A tyrosine stands in a loop of NusG, a bacterial transcription termination and antitermination factor, with a proline beside it and aromatic residues on the neighbouring strand. This patch and an adjacent charged helix form the site for a nanobody.

The target sequence: MQFFVLRVASNKEDQVRDKLARKVKIEGLEQYVGRILVPTERVRTQKGGVRRDSERKLYPGYVFIELELDKDGRIPDKVWFMIKETEGVGDFIGSDGKPTPMSPKDQAKMLEEAERPQDAPTLKTEYRKGDKIKVVDGAFANFEGEVDEIFPDKGTVRIITTIFGRPTPLELEHWQIERI

The starting nanobody: QVQLVESGGGLVQAGGSLRLSCAVSGRTSSVRATGWFRQAPGKEREFVATILLIMNFTLYADSVKGRFTISRDTAKNMVFLQMNSLKIEDTALYYCAVALRIDPEEEESEEGYDYWGQGTQVTVSS

A model of the two together, with the target as the first chain:
């Protein structure tokens, strides 16, 4: 079997995966359809000064589907129509109007990410250098500043804020700040 | 941290071709897309092309479709922009940019990209 990529409606990745899995079972297509994956990562985010752990999709707008090709190297018609008829599916990623399977190297990288243990969330910041922010927790709550540097491995962000008229760098956790 | 170095810019006659290169180093396993943007003097930086790496999916600005091709060399962690049938209007500073996260609504905007190169100048003469 080989993995293919489906473009799907934004924020409908899980629904499409579940619909496809259900249709495969109902239509008896398990011999032609393997795994249907929506790779995610665990991230720590801040909302209203409250730290939250959440899952973020690694490839938003895309679903990965493992398919068995027929003797001619094509997707069986029954599988093709089942996929194309599923609500929220846009199209296969490919060239010249034909679906293109993932290369072995790209497939291996995607599978490694999808199967990675989620023992400790990796903090992924949505902040970039120059973002205007407000401190929402800690000793410097209500101070405003600008993002200077992001430290993803530490889960912190350095901001520049003005304290007593002087530009002052502060290193804060992602949940201690909020974009304004 | 990811570092990017553009190369391959230069002076070329209208109708000619150039190939730009973007060498990506550092934590390259985190990179999910590599794109090209350009900025002519006195203008805003604009999207040119991007490739969503493991999906091998490419997007182009309308102004360059059919003339420019983005591609990659996974062994060397390099992305290329082949620019054919160059026009005077293609004169700009070309930037390589990488995204650590795919955002399908920001694939063509600067906000979708996390790290940027210094740029390489492309000048198209008549």
């Amino acid at each position: 079997m080989q993995f293919f990529v489906l473009r799907v409606a934004s924020n409908k990745e899980d629904q499409v995966r579940d619909k496809l899995a259900r249709k495969v079972k109902i239509e008896g297509l398990e011999q032609y359809v393997g795994r249907i994956l929506v790779p995610t990562e665990r991230v720590r985010t801040q909302k209203g000064g409250v730290r939250r752990d959440s899952e973020r999709k690694l490839y938003p707008g895309y679903v990965f589907i493992e398919l068995e090709l027929d003797k001619d190297g094509r997707i069986p018609d029954k599988v093709w129509f089942m996929i194309k008829e599923t609500e929220g599916v846009g199209d296969f990623i490919g060239s010249d109007g034909k679906p293109t399977p993932m290369s072995p190297k790209d497939q291996a990288k995607m599978l490694e990410e999808a199967e990675r243990p989620q023992d400790a969330p990796t903090l992924k910041t949505e902040y970039r250098k120059g973002d205007k922010i407000k401190v929402v927790d800690g000793a410097f709550a209500n101070f405003e500043g600008e993002v200077d540097e992001i430290f993803p491995d530490k889960g912190t962000v350095r901001i520049i804020t003005t304290i007593f008229g002087r530009p002052t760098p502060l290193e804060l956790e992602h949940w201690q700040i909020e974009r304004i | 941290q990811v570092q990017l170095v553009e190369s391959g810019g230069g002076l070329v006659q209208a109708g000619g071709s150039l190939r730009l290169s973007c060498a990506v180093s550092g934590r390259t396993s985190s990179v999910r897309a590599t794109g090209w943007f350009r900025q002519a003097p006195g203008k805003e930086r604009e999207f040119v092309a991007t490739i969503l790496l493991i999906m091998n999916f490419t997007l182009y600005a309308d102004s360059v479709k059919g003339r420019f091709t983005i591609s990659r060399d996974t062994a060397k962690n390099m992305v290329f922009l082949q620019m054919n049938s160059l026009k005077i209007e293609d004169t700009a500073l070309y930037y390589c940019a990488v995204a650590l996260r795919i955002d399908p609504e920001e694939e063509e905007s600067e906000e979708g990209y996390d790290y940027w190169g210094q740029g390489t100048q492309v000048t198209v003469s008549s």

Numbering runs sequentially along each chain and follows no antibody scheme. All structures and binding effects here are computed, and it would take experiments to confirm them.

That tyrosine is the target's Y59. At the start, the binder's R32 in CDR1, I54 in CDR2 and I102 in CDR3 all lie against it, while framework R72 forms a salt bridge with the target's D106.

The first candidate makes the edits R32G and I54F. The binder's R32 also pairs with the target's E113, and I54 sits among the target's Y59, F64, D106, K109 and M110. The combination is predicted to be deleterious. No reliable binding mode emerges, so there are no new contacts to read. Glycine cannot keep the salt bridge and phenylalanine may crowd the pocket; either could be responsible.

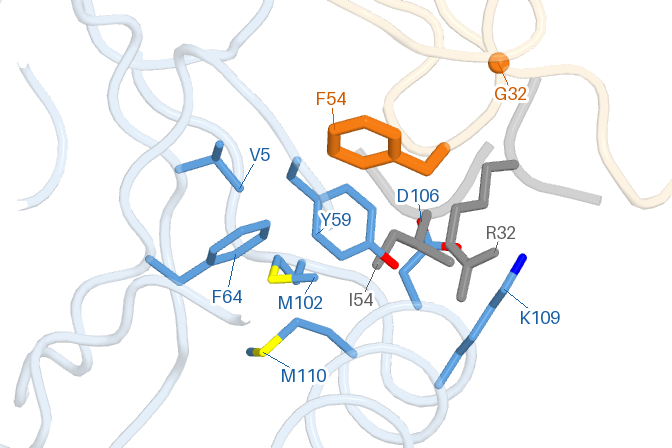
The binder's I54F and R32G near the target's Y59, F64, K109 and M110, with old side chains gray, new ones orange and target residues blue. The close-ups each come from a single predicted structure, whose polar contacts are dashed; the description keeps to bonds found in a majority of the models.

Next come R27N and I54Y, changing a CDR1 arginine with no persistent target contact and the same enclosed isoleucine. The pair is predicted to be strongly deleterious, and the nanobody cannot be placed with confidence. I suspect the tyrosine, which brings a ring and a hydroxyl between the target's loop and helix, though R27 could matter indirectly.

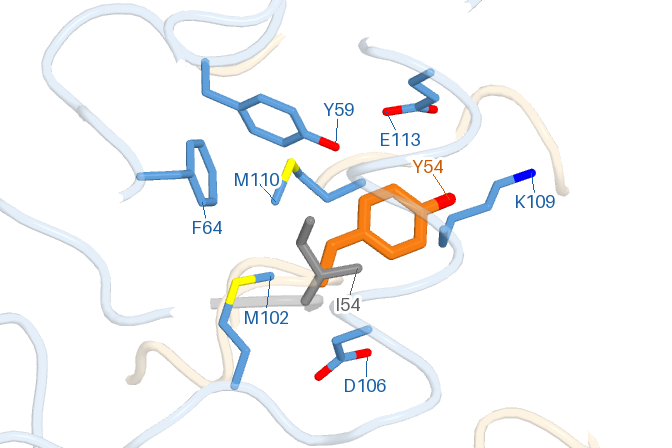
The binder's I54Y among the target's Y59, F64, D106, K109 and M110.

Another candidate combines I54W with Y113L in CDR3, where the binder's tyrosine only grazes the target's R128. Again the prediction is strongly deleterious, with no dependable complex. Since Y113 is peripheral, the bulky indole at 54 is the likelier cause.

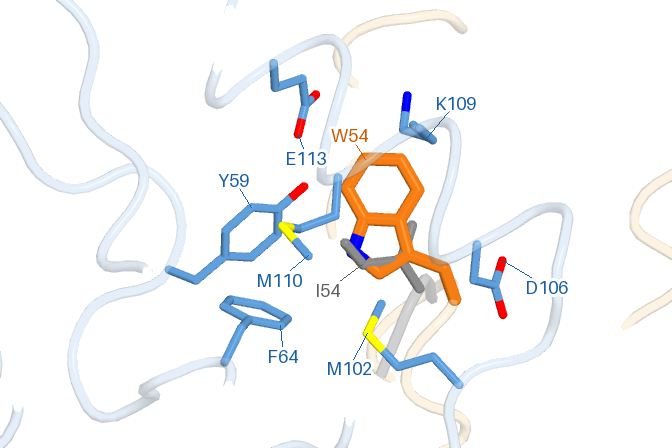
The binder's I54W, laid onto the earlier design's pose, beside the target's Y59, F64 and M110.

L52I and R101D follow. The binder's L52 rests on the target's Y62, and its R101 lies against the target's R56, positive beside positive. These edits are predicted to be strongly deleterious, leaving the binding mode unresolved. Charge reversal looks attractive on paper, but aspartate may be too short or polar here, or branching at 52 may disturb CDR2.

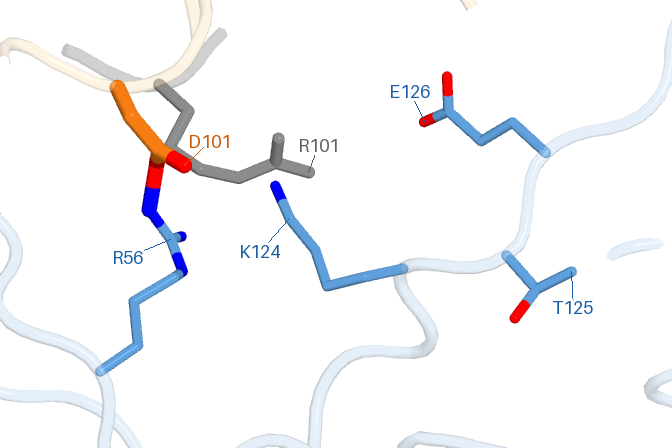
The binder's R101D with the target's R56, K124, T125 and E126.

L52P and L53R alter adjacent CDR2 leucines, one contacting the target's Y62 and the other just brushing its D106. A strongly deleterious effect is predicted, and no trustworthy pose is found. Proline removes a backbone amide hydrogen and restricts the chain, so it could distort the loop that presents I54.

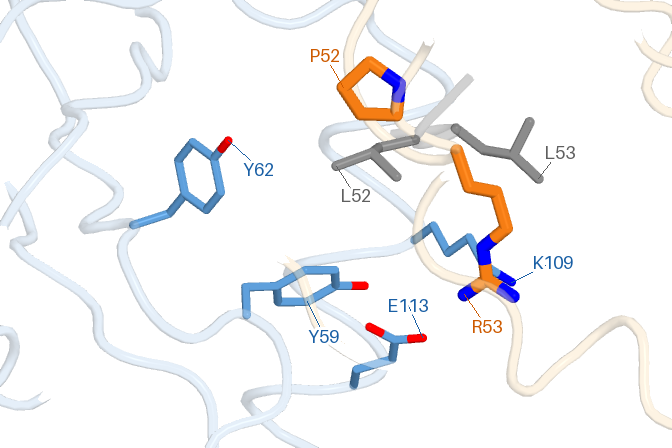
The binder's L53R and L52P near the target's Y59, Y62, K109 and E113.

The next candidate carries L52H, M55A and R101K. Besides the leucine on the target's Y62 and the arginine by its R56, this changes a methionine reaching the target's V5, Y62 and F64. The set is predicted to be strongly deleterious, with the placement uncertain. Histidine and alanine plausibly strip away hydrophobic cover, while lysine keeps the like charge. The starting design remains the running best.

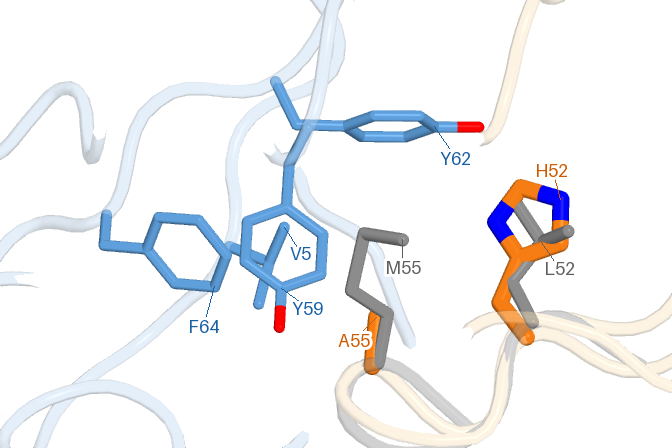
The binder's M55A and L52H, laid onto the earlier design's pose, with the target's V5, Y59, Y62 and F64.

F57Q and P104K replace a CDR2 phenylalanine lying on the target's I93 and a CDR3 proline lying on its P60. Together they are predicted to be beneficial, and this becomes the running best. The binder's Q57 now meets the target's Y62, and K104 keeps the P60 contact despite approaching the positive R7. Elsewhere the binder's V31 gains a backbone hydrogen bond to the target's K109 and M55 reaches Y59, while the binder's E107 loses its links to the target's R7 and Y62. Removing proline may let CDR3 settle differently, but this mixed exchange does not clearly explain the gain.

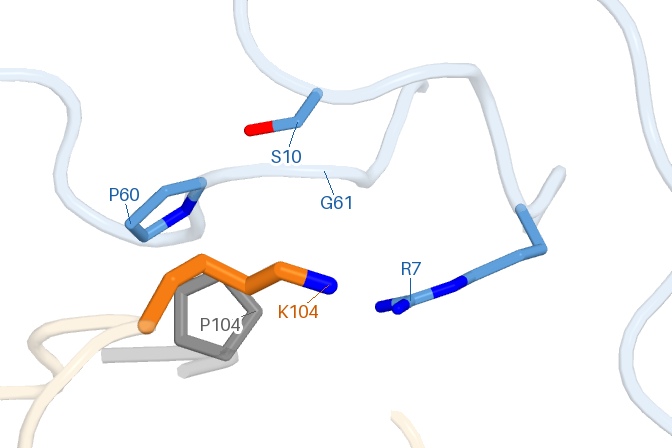
The binder's P104K beside the target's R7, S10, P60 and G61.

On that background come R32H, N56K and I102V. The binder's R32 hydrogen bonds to the target's Y59 and pairs with E113, close to R116; N56 skims the target's I93, and I102 covers its Y59 and P60. The result is predicted to be strongly deleterious, without a credible pose. Histidine is shorter than arginine and mostly uncharged, so a lost salt bridge is one reasonable explanation.

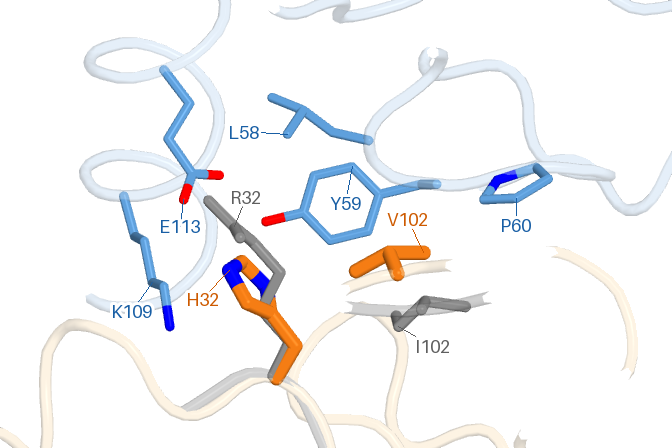
The binder's R32H and I102V, laid onto the earlier design's pose, near the target's L58, Y59, P60 and E113.

Q57L, R101V and I102V are tried together, changing the glutamine on the target's Y62, the arginine beside its R56 and the isoleucine over its Y59 and P60. This candidate is predicted to be beneficial and takes over as the running best. The pose shifts. The binder's V101 lies against the target's R56, L58 and P60, V102 makes a backbone-to-backbone hydrogen bond with L58 while keeping Y59, and L57 only lightly touches R7 and I93. The binder's D103 also reaches the target's P60, although backbone hydrogen bonds from the binder's V31 and T74 to the target's helix disappear. Removing the repulsion with a small hydrophobic residue probably lets CDR3 draw closer, but no edit is isolated. Valine at 102 is evidently tolerated in this company.

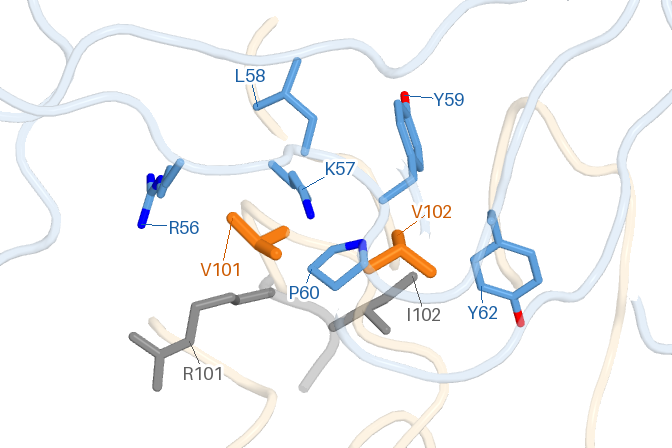
The binder's R101V and I102V along the target's R56, L58, Y59 and P60.

Then come S29Y, M55I and K104L. The binder's S29 makes a backbone hydrogen bond to the target's K109, and M55 contacts its Y59, Y62 and I93. K104 by now lies along the target's R7, G61 and Y62, hydrogen bonding to the backbones of V8 and P60. The prediction is strongly deleterious. The binder's Y29 keeps its bond and adds contacts with the target's E112 and R116, and I55 retains the methionine's partners. L104 still touches the target's P60, G61 and Y62 but loses both hydrogen bonds, and the bond from the binder's V102 to the target's L58 goes too. The likely trouble is a loosened CDR3, since leucine has no amino group to offer the target's backbone.

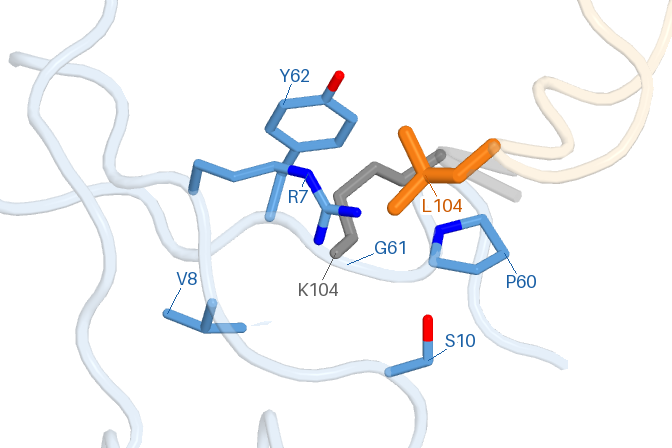
The binder's K104L with the target's R7, V8, P60, G61 and Y62.

N56R and D103L change an asparagine at the fringe of the target's D106 and the aspartate against its P60. They are predicted to be strongly deleterious, and no convincing complex forms. Leucine ought to suit a proline surface, so the contacts give little explanation; the aspartate may help shape CDR3.

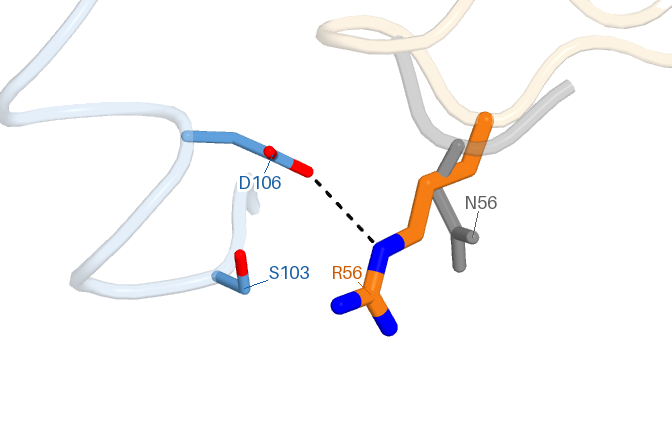
The binder's N56R near the target's S103 and D106.

L52F and D103S revisit a leucine now only glancing off the target's Y62 and that same aspartate on P60. This pair too is predicted to be strongly deleterious, with no secure placement. Both original residues may support their loops in ways their modest target contacts do not reveal.

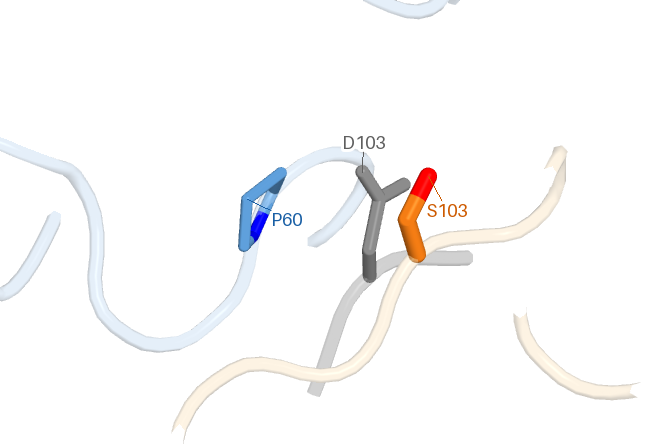
The binder's D103S, laid onto the earlier design's pose, beside the target's P60.

K104L appears with E105N, replacing the lysine bonded to the target's V8 and P60 backbones and a glutamate hydrogen bonded to its S10. A strongly deleterious outcome is predicted, and the pose is undetermined. Both candidates with L104 fare badly, which points toward the lysine, although losing the charge at 105 may contribute.

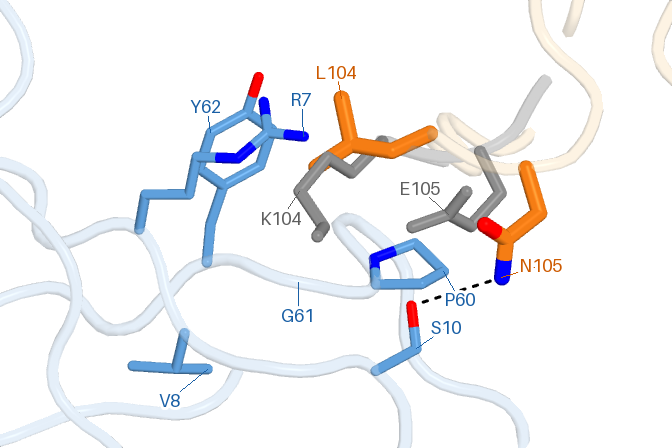
The binder's K104L and E105N near the target's R7, V8, S10 and P60.

S30R and E105D change a CDR1 serine with no lasting target contact and the glutamate on the target's S10. The pair is predicted to be beneficial and becomes the running best. The binder's R30 forms a salt bridge with the target's E41, while D105 keeps the hydrogen bond to S10 with a shorter side chain. The added ion pair is the natural explanation, though the aspartate may share the credit.

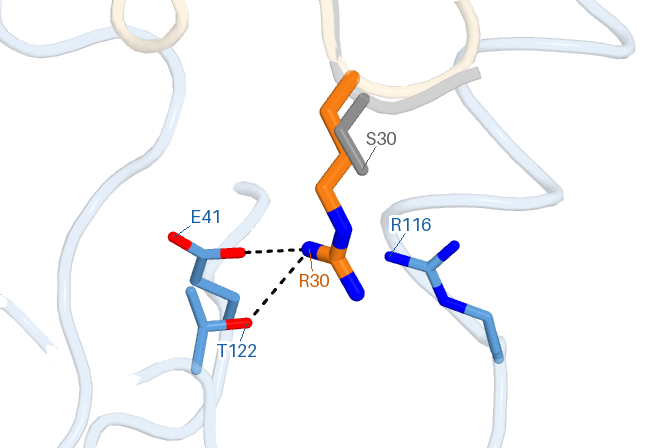
The binder's S30R with the target's E41, R116 and T122.

I54Y, V102Y and D103Y put tyrosines at the position enclosed by the target's Y59, F64 and helix, the one bonded to its L58, and the one against its P60. They are predicted to be strongly deleterious, and no reliable arrangement emerges. The rings probably demand more room than these close contacts allow.

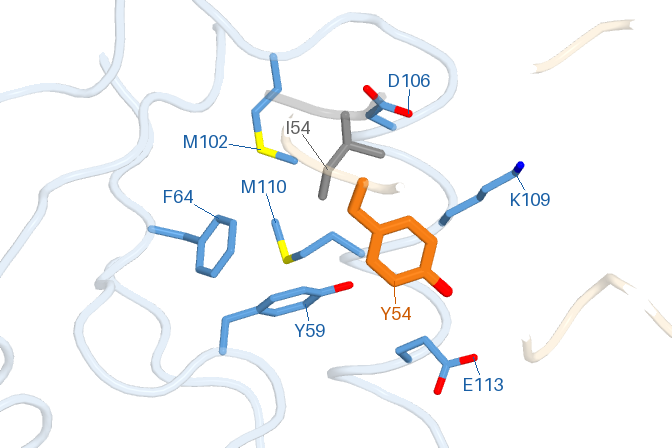
The binder's I54Y among the target's Y59, F64, M102, K109 and M110.

The best design overall therefore carries S30R, F57L, R101V, I102V, P104K and E105D. It is predicted to be far better than the start, with a confidently modelled interface.

Its sequence: QVQLVESGGGLVQAGGSLRLSCAVSGRTSRVRATGWFRQAPGKEREFVATILLIMNLTLYADSVKGRFTISRDTAKNMVFLQMNSLKIEDTALYYCAVALVVDKDEEESEEGYDYWGQGTQVTVSS

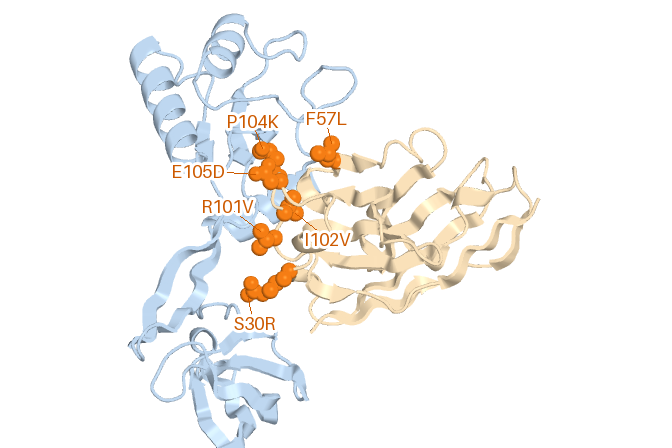
The whole final complex, with the target pale blue, the binder pale orange and side chains that differ from the start as orange spheres.

For this target, the predictions favor aliphatic cover around Y59, Y62 and F64, supplied by the binder's I54 and M55, with L57 on the target's I93. They favor small hydrophobic residues at binder positions 101 and 102, following the target's loop from R56 to P60, then aspartate at 103, lysine at 104 against the target's backbone, and an acidic residue at 105 for the target's S10. Around the rim, the binder's R30, R32 and R72 answer the target's E41, E113 and D106. They argue against aromatic residues at binder position 54, leucine at 104, and replacing L52, R32 or D103, with the caution that each of those changes was seen only alongside other edits.